Nanobody design against an Actinomycetota NIPSNAP domain-containing protein

Target sequence: MRFELRTYDIIAGGMQDWLTLFAGKVVPMHEKFGMPVRAAWVDEGRSQFIWVREFIGSGTLAEQEARYRASPERAEVIGDEPRKFILNMQVQVVAKAFPG

Starting nanobody, numbered sequentially along the chain: QVQLQESGGGLVQAGGSLRLSCAASGSFVSIDDAGWYRQAPGKEREQVAGIDSAGVTAYADSVKGRFTISRDNDTVYLQMNSLKPEDTAVYYCAAWLVPRGNIRQYFNYWGQGTQVTVSS

Co-folded model of the target and the binder:
């Protein structure tokens, strides 16, 4: 299994700032660590952010995430900034239903 | 109603020690990743220590070797040794709280803060 579907409830009024942080810092950092963002959406009410990341690196998903979470570069560039915007997260490990 | 509550702050002389505790109210939740943060007057809030659900820790350079984060069941601790006047700040616990037996939902909670004052 090589994908995670993640659904975040974002604080009222914070979606645009969250999107700026996500696109500017989170996406490039994920790419660098072999965990590219494959899709991202905002619901019509602009309170939920839904996205998918793939794990293309070596090791288990837990090992790949641990390397990302422990990296000094992630800590310096992103730090704990996402905590300012996210009320809660749902995380599912998923796989493609169809080849391609 | 779930809350995070810090305790253990206070006044201490430079070179002294304090131990902060952070506990979630309610037995139906567990603490996932957690951390201790601090904010001094006129400064931005900074993370001083973090601990994940597997017990792996990380520290800000300014506190390495002096502070130790640990966890015990649903309580997170910060042991602060060799305290300096520049450690004076309000200390906050923050954690992702997970309903018992469900690791797919994480709720972001912050404590109200506890004052630590280090006198010279």
């Amino acid at each position: 299994m090589r994908f995670e579907l993640r659904t975040y409830d974002i604080i009222a009024g914070g979606m645009q700032d969250w999107l700026t942080l996500f696109a500017g810092k989170v996406v490039p950092m994920h790419e660098k660590f072999g965990m590219p963002v494959r899709a991202a959406w905002v619901d019509e009410g602009r309170s939920q952010f839904i996205w998918v990341r793939e794990f293309i690196g070596s090791g288990t998903l837990a090992e790949q995430e641990a390397r990302y979470r422990a990296s000094p570069e992630r800590a310096e560039v992103i730090g704990d900034e996402p905590r300012k915007f996210i009320l809660n997260m749902q995380v599912q490990v998923v796989a493609k239903a169809f080849p391609g | 109603q779930v809350q995070l509550q810090e305790s253990g702050g206070g006044l201490v002389q430079a070179g002294g020690s304090l131990r902060l505790s952070c506990a979630a109210s309610g037995s139906f939740v567990s603490i996932d990743d957690a951390g201790w943060y601090r904010q001094a007057p006129g400064k931005e809030r900074e993370q001083v220590a973090g601990i994940d659900s597997a017990g792996v820790t990380a520290y800000a350079d300014s506190v390495k070797g002096r502070f130790t984060i640990s966890r015990d069941n649903d309580t997170v601790y910060l042991q602060m040794n060799s305290l300096k006047p520049e450690d004076t700040a309000v200390y906050y616990c923050a954690a992702w709280l997970v309903p018992r037996g469900n690791i797919r939902q994480y709720f972001n909670y912050w404590g109200q803060g506890t004052q630590v004052t280090v006198s010279s």

Every structure and every effect on binding described here was computed, and none was measured in an experiment.

1. The edits D33R, N108S and Y109L made predicted affinity fall sharply, and no reliable pose was found. Binder Asp33, in CDR1, had formed a salt bridge with target Arg69, which an arginine would be expected to repel. In CDR3, Asn108 had hydrogen-bonded to target Arg83, Ile86 and Leu87, while Tyr109 only grazed Arg83. Either the reversed charge or the shorter serine could have been responsible, and the starting nanobody remained the working design.

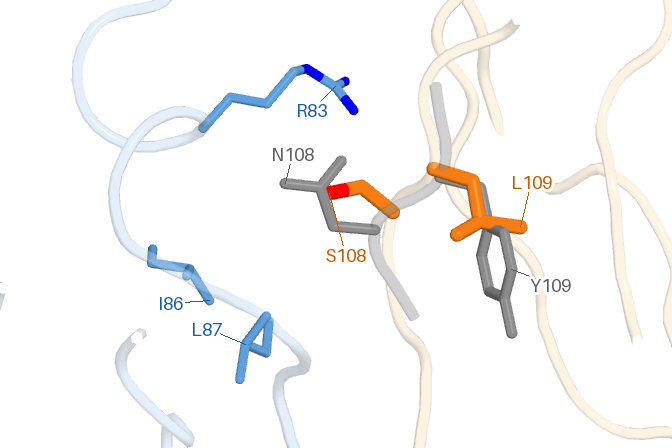
N108S and Y109L overlaid on the earlier pose near target Arg83, Ile86 and Leu87, with old side chains gray, new ones orange and target residues blue. Dashes in these pictures mark polar contacts in a single prediction; a bond that most other predictions lack is treated as absent in the text.

2. F107P, alone in CDR3, was predicted to be very harmful. Binder Phe107 had rested against target Asn88, between two residues whose backbones paired with a target strand. Proline restricts the backbone and may have distorted that pairing, although the candidate gave no dependable pose to check.

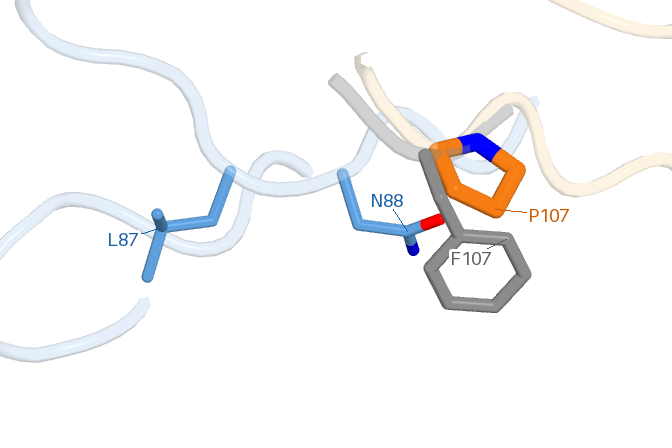
F107P beside target Leu87 and Asn88.

3. With Q105L, Y106T and N108T, the candidate came out far behind in the prediction and could not be placed with confidence. Binder Gln105 had lain against target Gln90. Tyr106 had made a backbone hydrogen bond to target Met89 and covered Met89 and Val91. Threonine could offer neither that broad surface nor the amide of Asn108, but the effects were not separable.

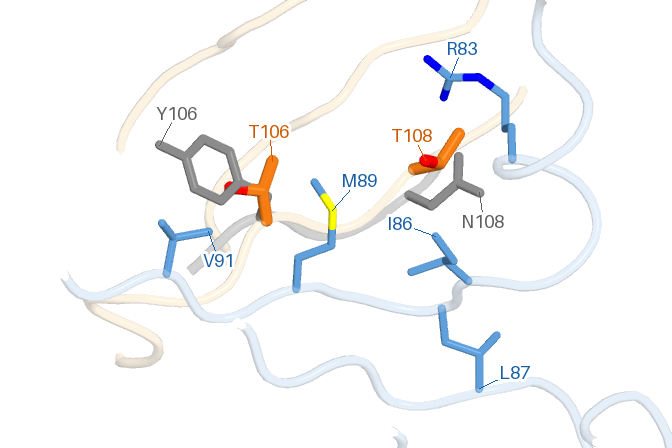
N108T and Y106T overlaid on the earlier pose, with target Arg83, Ile86, Leu87, Met89 and Val91.

4. Predicted affinity fell steeply after A94E, Y106K and F107Y. Binder Ala94, at the base of CDR3, had sat against target Arg83. Glutamate might have complemented that arginine, but it needs more room, and Lys106 would have brought a charge to hydrophobic target Met89 and Val91. With the pose unresolved, these remained guesses, as did the effect of the hydroxyl added at 107.

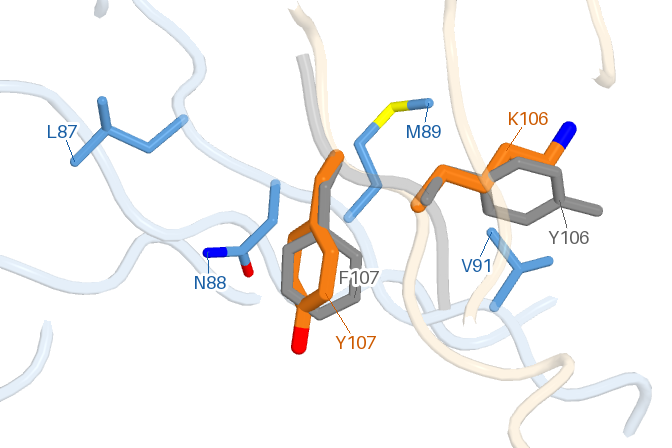
Y106K and F107Y overlaid on the earlier pose, with target Leu87, Asn88, Met89 and Val91.

5. Q105L, Y106F and N108W together were predicted to do severe harm, leaving no trustworthy pose. Phenylalanine kept the ring at binder position 106, and leucine removed a polar group beside target Gln90. The most drastic change was tryptophan, which probably could not reproduce the hydrogen bonds of the Asn108 side chain around target Arg83 and Ile86.

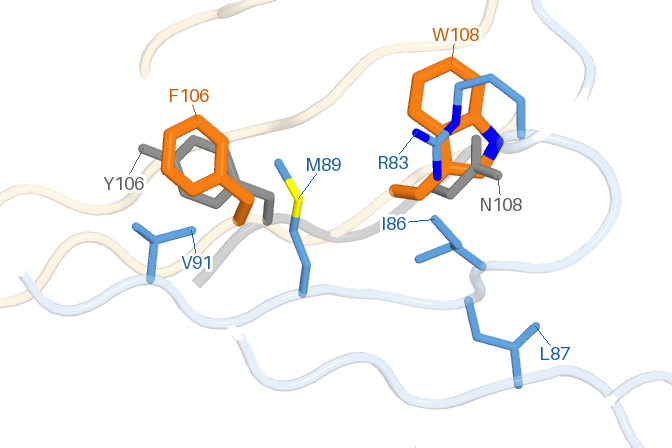
Y106F and N108W with target Arg83, Ile86, Leu87, Met89 and Val91.

6. N108Y by itself put the candidate far behind in the prediction. Binder Asn108 had bonded to the backbone of target Arg83 and Ile86, to the Arg83 side chain and, through its own backbone, to Leu87. This one edit was enough to leave the pose uncertain, suggesting that the site needed the size and bonding pattern of a small amide.

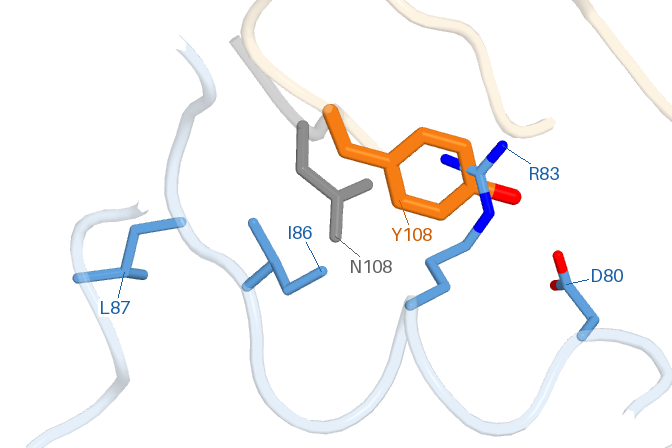
N108Y overlaid on the earlier pose, with target Asp80, Arg83, Ile86 and Leu87.

7. D52T, in CDR2, raised predicted affinity. Both the old aspartate and the new threonine made only marginal contact with target Arg69, so the contacts did not explain the gain. The edit was carried into the working design.

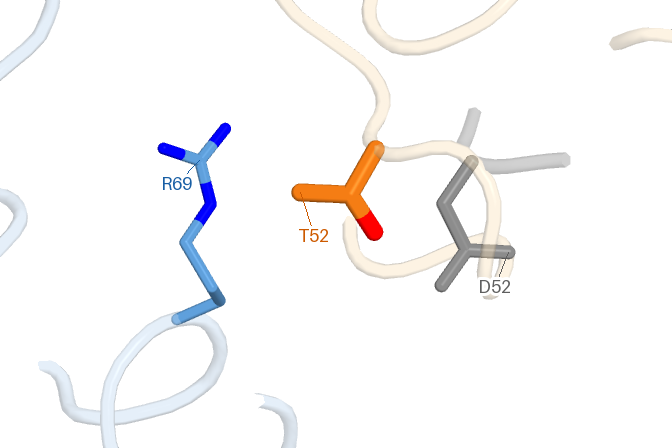
D52T near target Arg69.

8. The combination of D33L, A94F and F107D was predicted to be strongly harmful, and no convincing pose emerged. Leucine could not keep the salt bridge from binder Asp33 to target Arg69. Phenylalanine at 94 may have crowded target Arg83, and aspartate at 107 removed the ring that had lain on target Asn88. Any of these could have contributed.

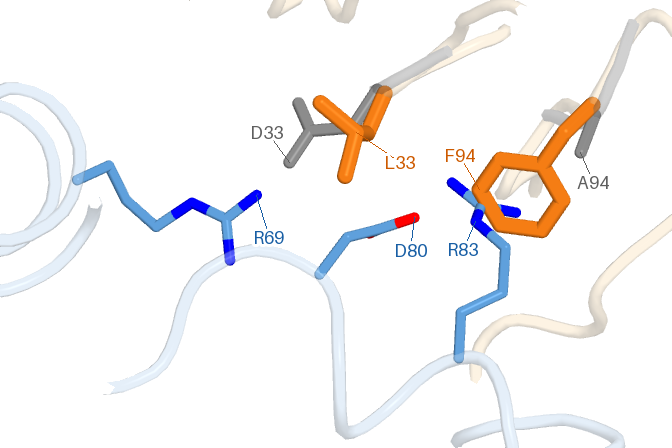
D33L and A94F overlaid on the earlier pose, with target Arg69, Asp80 and Arg83.

9. A candidate with D33N, T52G and F107Y came out behind in the prediction. Binder Asn33 still reached target Arg69, but through a hydrogen bond in place of the salt bridge. Gly52 lost the faint contact with that arginine, while Tyr107 lay on target Asn88 as phenylalanine had. The missing charge at 33 was a plausible cause, though it was not tested alone.

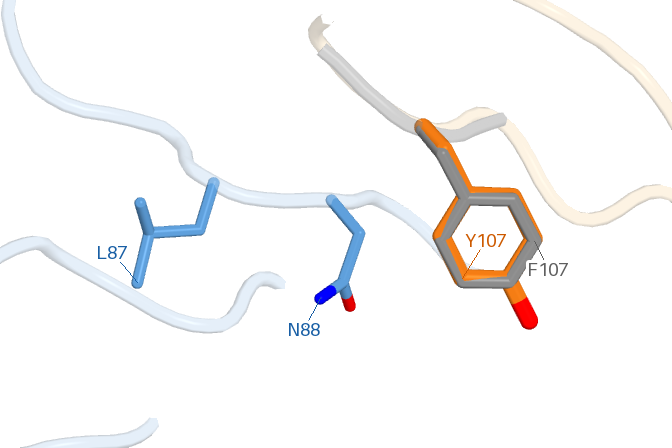
F107Y beside target Leu87 and Asn88.

10. V56A, A94Y and N108G brought a large fall in predicted affinity. Binder Ala56, in CDR2, kept its contact with target Ala70, and Tyr94 still met target Arg83. Gly108, however, lost all the asparagine's hydrogen bonds and only brushed target Leu87. The pose shifted and binder Trp96 came off Arg83, perhaps from the lost bonds, the extra bulk at 94, or both.

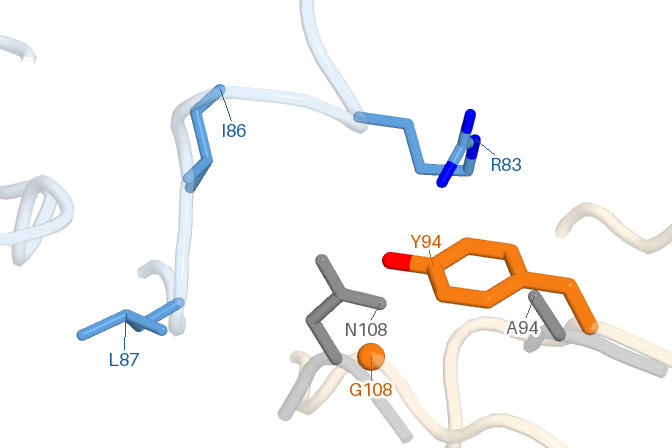
N108G and A94Y with target Arg83, Ile86 and Leu87.

11. The prediction placed A94Y, Y106W and N108H far behind the working design, without a credible pose. All three enlarged binder side chains that had been in contact with the target, at Arg83 or along the neighboring strand. Crowding was a possible cause, and histidine, though polar, presents its hydrogen-bonding atoms differently from asparagine.

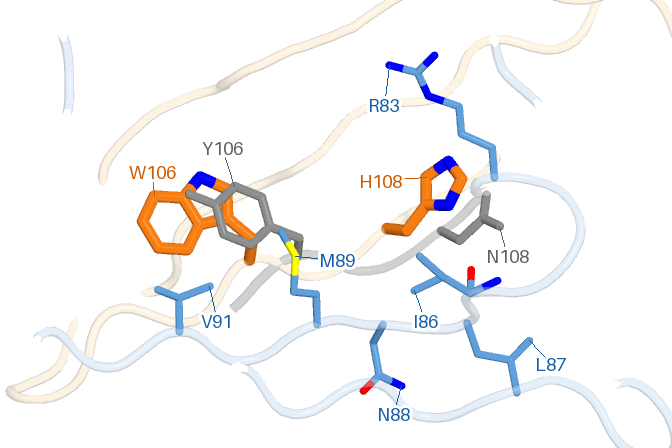
N108H and Y106W with target Arg83, Ile86, Leu87, Asn88, Met89 and Val91.

12. T52E, A95Y and Y106P were predicted to be highly damaging, and the pose could not be established. Binder Thr52 and Ala95 had been only loosely in touch with target Arg69 and Arg83, respectively. Proline at 106 was the clearest suspect, because it removed both the ring covering target Met89 and Val91 and the backbone NH available for strand pairing.

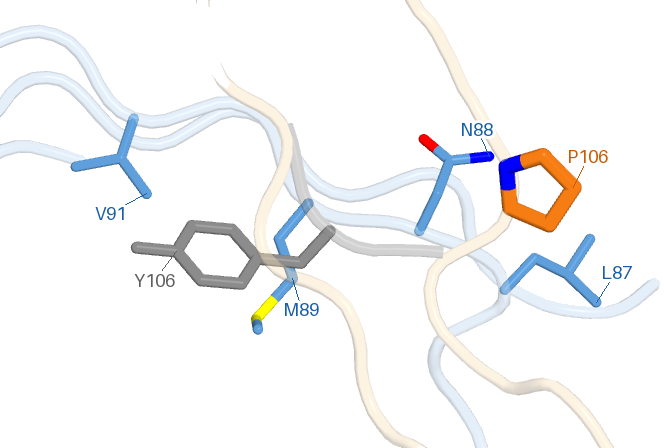
Y106P overlaid on the earlier pose, with target Leu87, Asn88, Met89 and Val91.

13. With V29L and D32Y in CDR1 and P99R in CDR3, predicted affinity rose. None of the original residues had held a steady target contact, and only Tyr32 gained one, lying against target Arg69 and hydrogen-bonding to it. Binder Ser53 also bonded to Arg69, while Phe107 left target Asn88. Tyrosine is a common partner for arginine, but the gain could not be assigned to one edit. All three entered the working design.

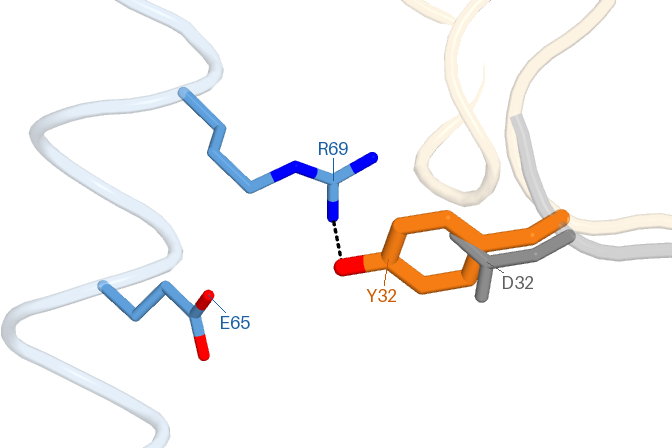
D32Y with target Glu65 and Arg69.

14. Y32T was predicted to be harmless, leaving affinity about level. Binder Thr32 made no steady target contact and Ser53 lost its bond to target Arg69, while Phe107 returned to target Asn88. The tyrosine's contacts therefore seemed dispensable, and the preceding gain may have come from removing Asp32 or from the edits at 29 and 99. The working design kept Tyr32.

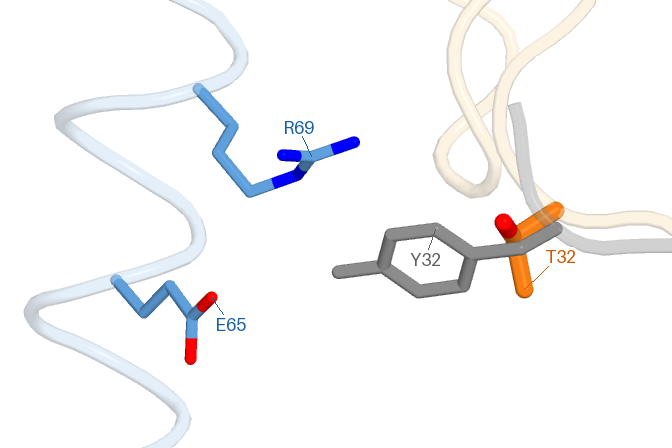
Y32T with target Glu65 and Arg69.

15. A58T, R100P and N102P came out ahead in the prediction. Binder Thr58, in CDR2, gained a slight contact with target Ala75. Position 100 stayed clear of the target, Pro102 skimmed target Val91 and Gln92 as asparagine had, and Ser53 lost its bond to target Arg69. These contacts hardly explained the gain, although the prolines may have stiffened CDR3 ahead of its pairing segment. All three edits were kept.

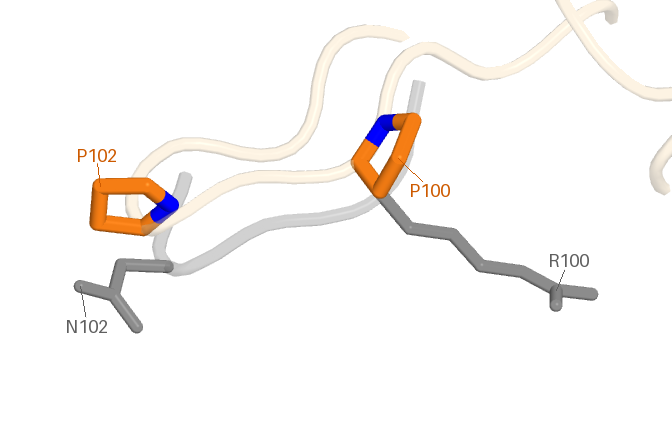
N102P and R100P, with no target residue close enough to be drawn.

16. Predicted affinity dropped heavily with Y32R, Y106F and N108D. Binder Arg32 put a positive charge close to target Arg69, whereas Phe106 preserved the tyrosine's contacts. Asp108 formed a salt bridge with target Arg83 and kept the backbone bond to Leu87, but lost the bonds to the Arg83 and Ile86 backbone, probably because a carboxylate cannot donate them. Binder Ala94 and Ile103 also came away from target Arg83 and Gln90, respectively. The new salt bridge evidently did not offset the other changes.

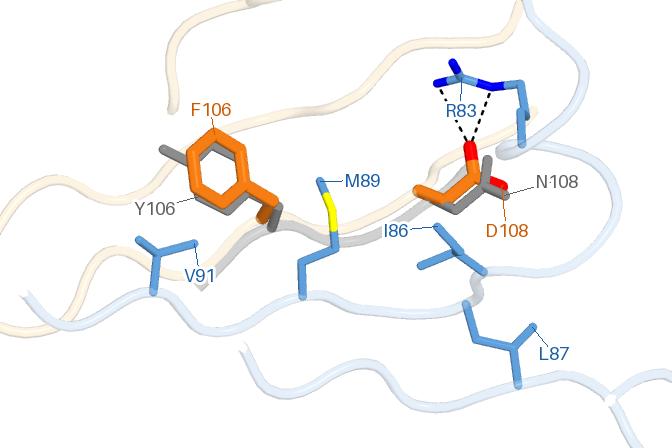
N108D and Y106F with target Arg83, Ile86, Leu87, Met89 and Val91.

17. Y32L, T58I and R104Y were predicted to be harmful together. In the working design, binder Arg104 in CDR3 formed a salt bridge with target Glu4, lay against Val91 and bonded to its backbone. Tyr104 kept only the backbone bond. Leu32 had little contact with target Arg69, and Ile58 grazed target Ala75 as before. Since Tyr32 had earlier seemed replaceable, position 104 was the likelier source of the loss.

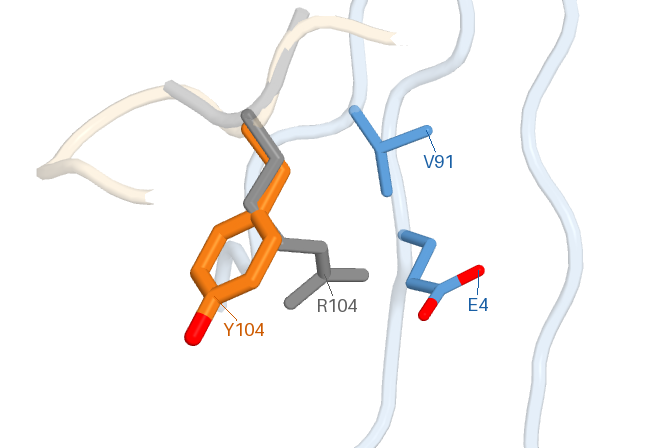
R104Y with target Glu4 and Val91.

18. The candidate carrying P102L, R104K and Y106L fell behind in the prediction. Despite its positive charge, binder Lys104 lost the salt bridge to target Glu4 and the packing against Val91. Leu106 stayed on target Met89 but no longer reached Val91, and Leu102 remained peripheral. Both backbone bonds survived, which suggested that side-chain reach mattered alongside strand pairing, though the lost proline may also have counted.

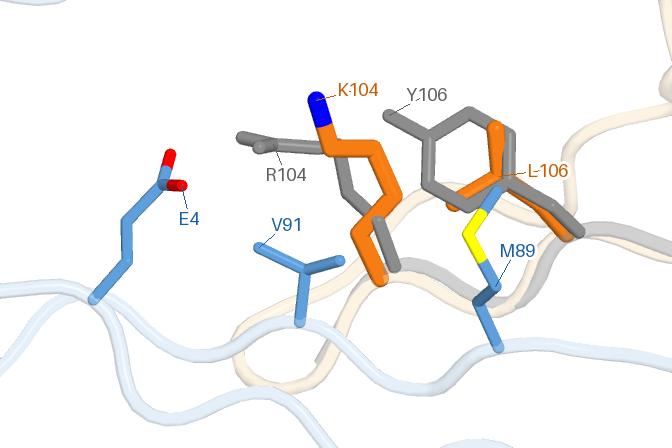
R104K and Y106L with target Glu4, Met89 and Val91.

The best design overall was candidate 15, which carried V29L, D32Y, D52T, A58T, P99R, R100P and N102P. It came out far ahead of the starting nanobody in the prediction, with a confidently modelled interface.

Final sequence: QVQLQESGGGLVQAGGSLRLSCAASGSFLSIYDAGWYRQAPGKEREQVAGITSAGVTTYADSVKGRFTISRDNDTVYLQMNSLKPEDTAVYYCAAWLVRPGPIRQYFNYWGQGTQVTVSS

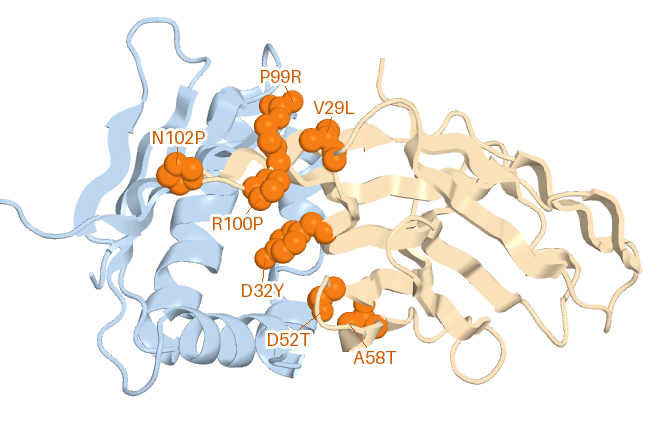
The whole final complex, with the target pale blue, the binder pale orange and side chains that differ from the start as orange spheres.

Against this target, the predictions favored a CDR3 that paired with the exposed strand, through backbone bonds from binder positions 104, 106 and 108 to target Val91, Met89 and Leu87. They favored arginine at 104 to reach target Glu4, tyrosine at 106 to cover Met89 and Val91, and above all asparagine at 108 to bond with Arg83 and Ile86. Every candidate that replaced Asn108 fell far behind, although only N108Y was tested alone.

Around the target's helices, the favored design kept an acidic Asp33 opposite Arg69, where Tyr32 was acceptable but apparently optional. Binder Ala94, Trp96 and Trp110 surrounded target Arg83, and framework Tyr37 hydrogen-bonded to target Asp80 and Arg83. Trp96, Trp110 and Tyr37 were never edited, so their importance was inferred from contacts alone.

The predictions argued against proline at 107 and, less directly because the edits came in groups, against proline at 106, bulk at 94 and positive charge facing target Arg69. They favored leaving the central contacts intact and editing the surrounding loop positions, where threonine at 52 and the combination containing prolines at 100 and 102 raised predicted affinity with little change in direct contact.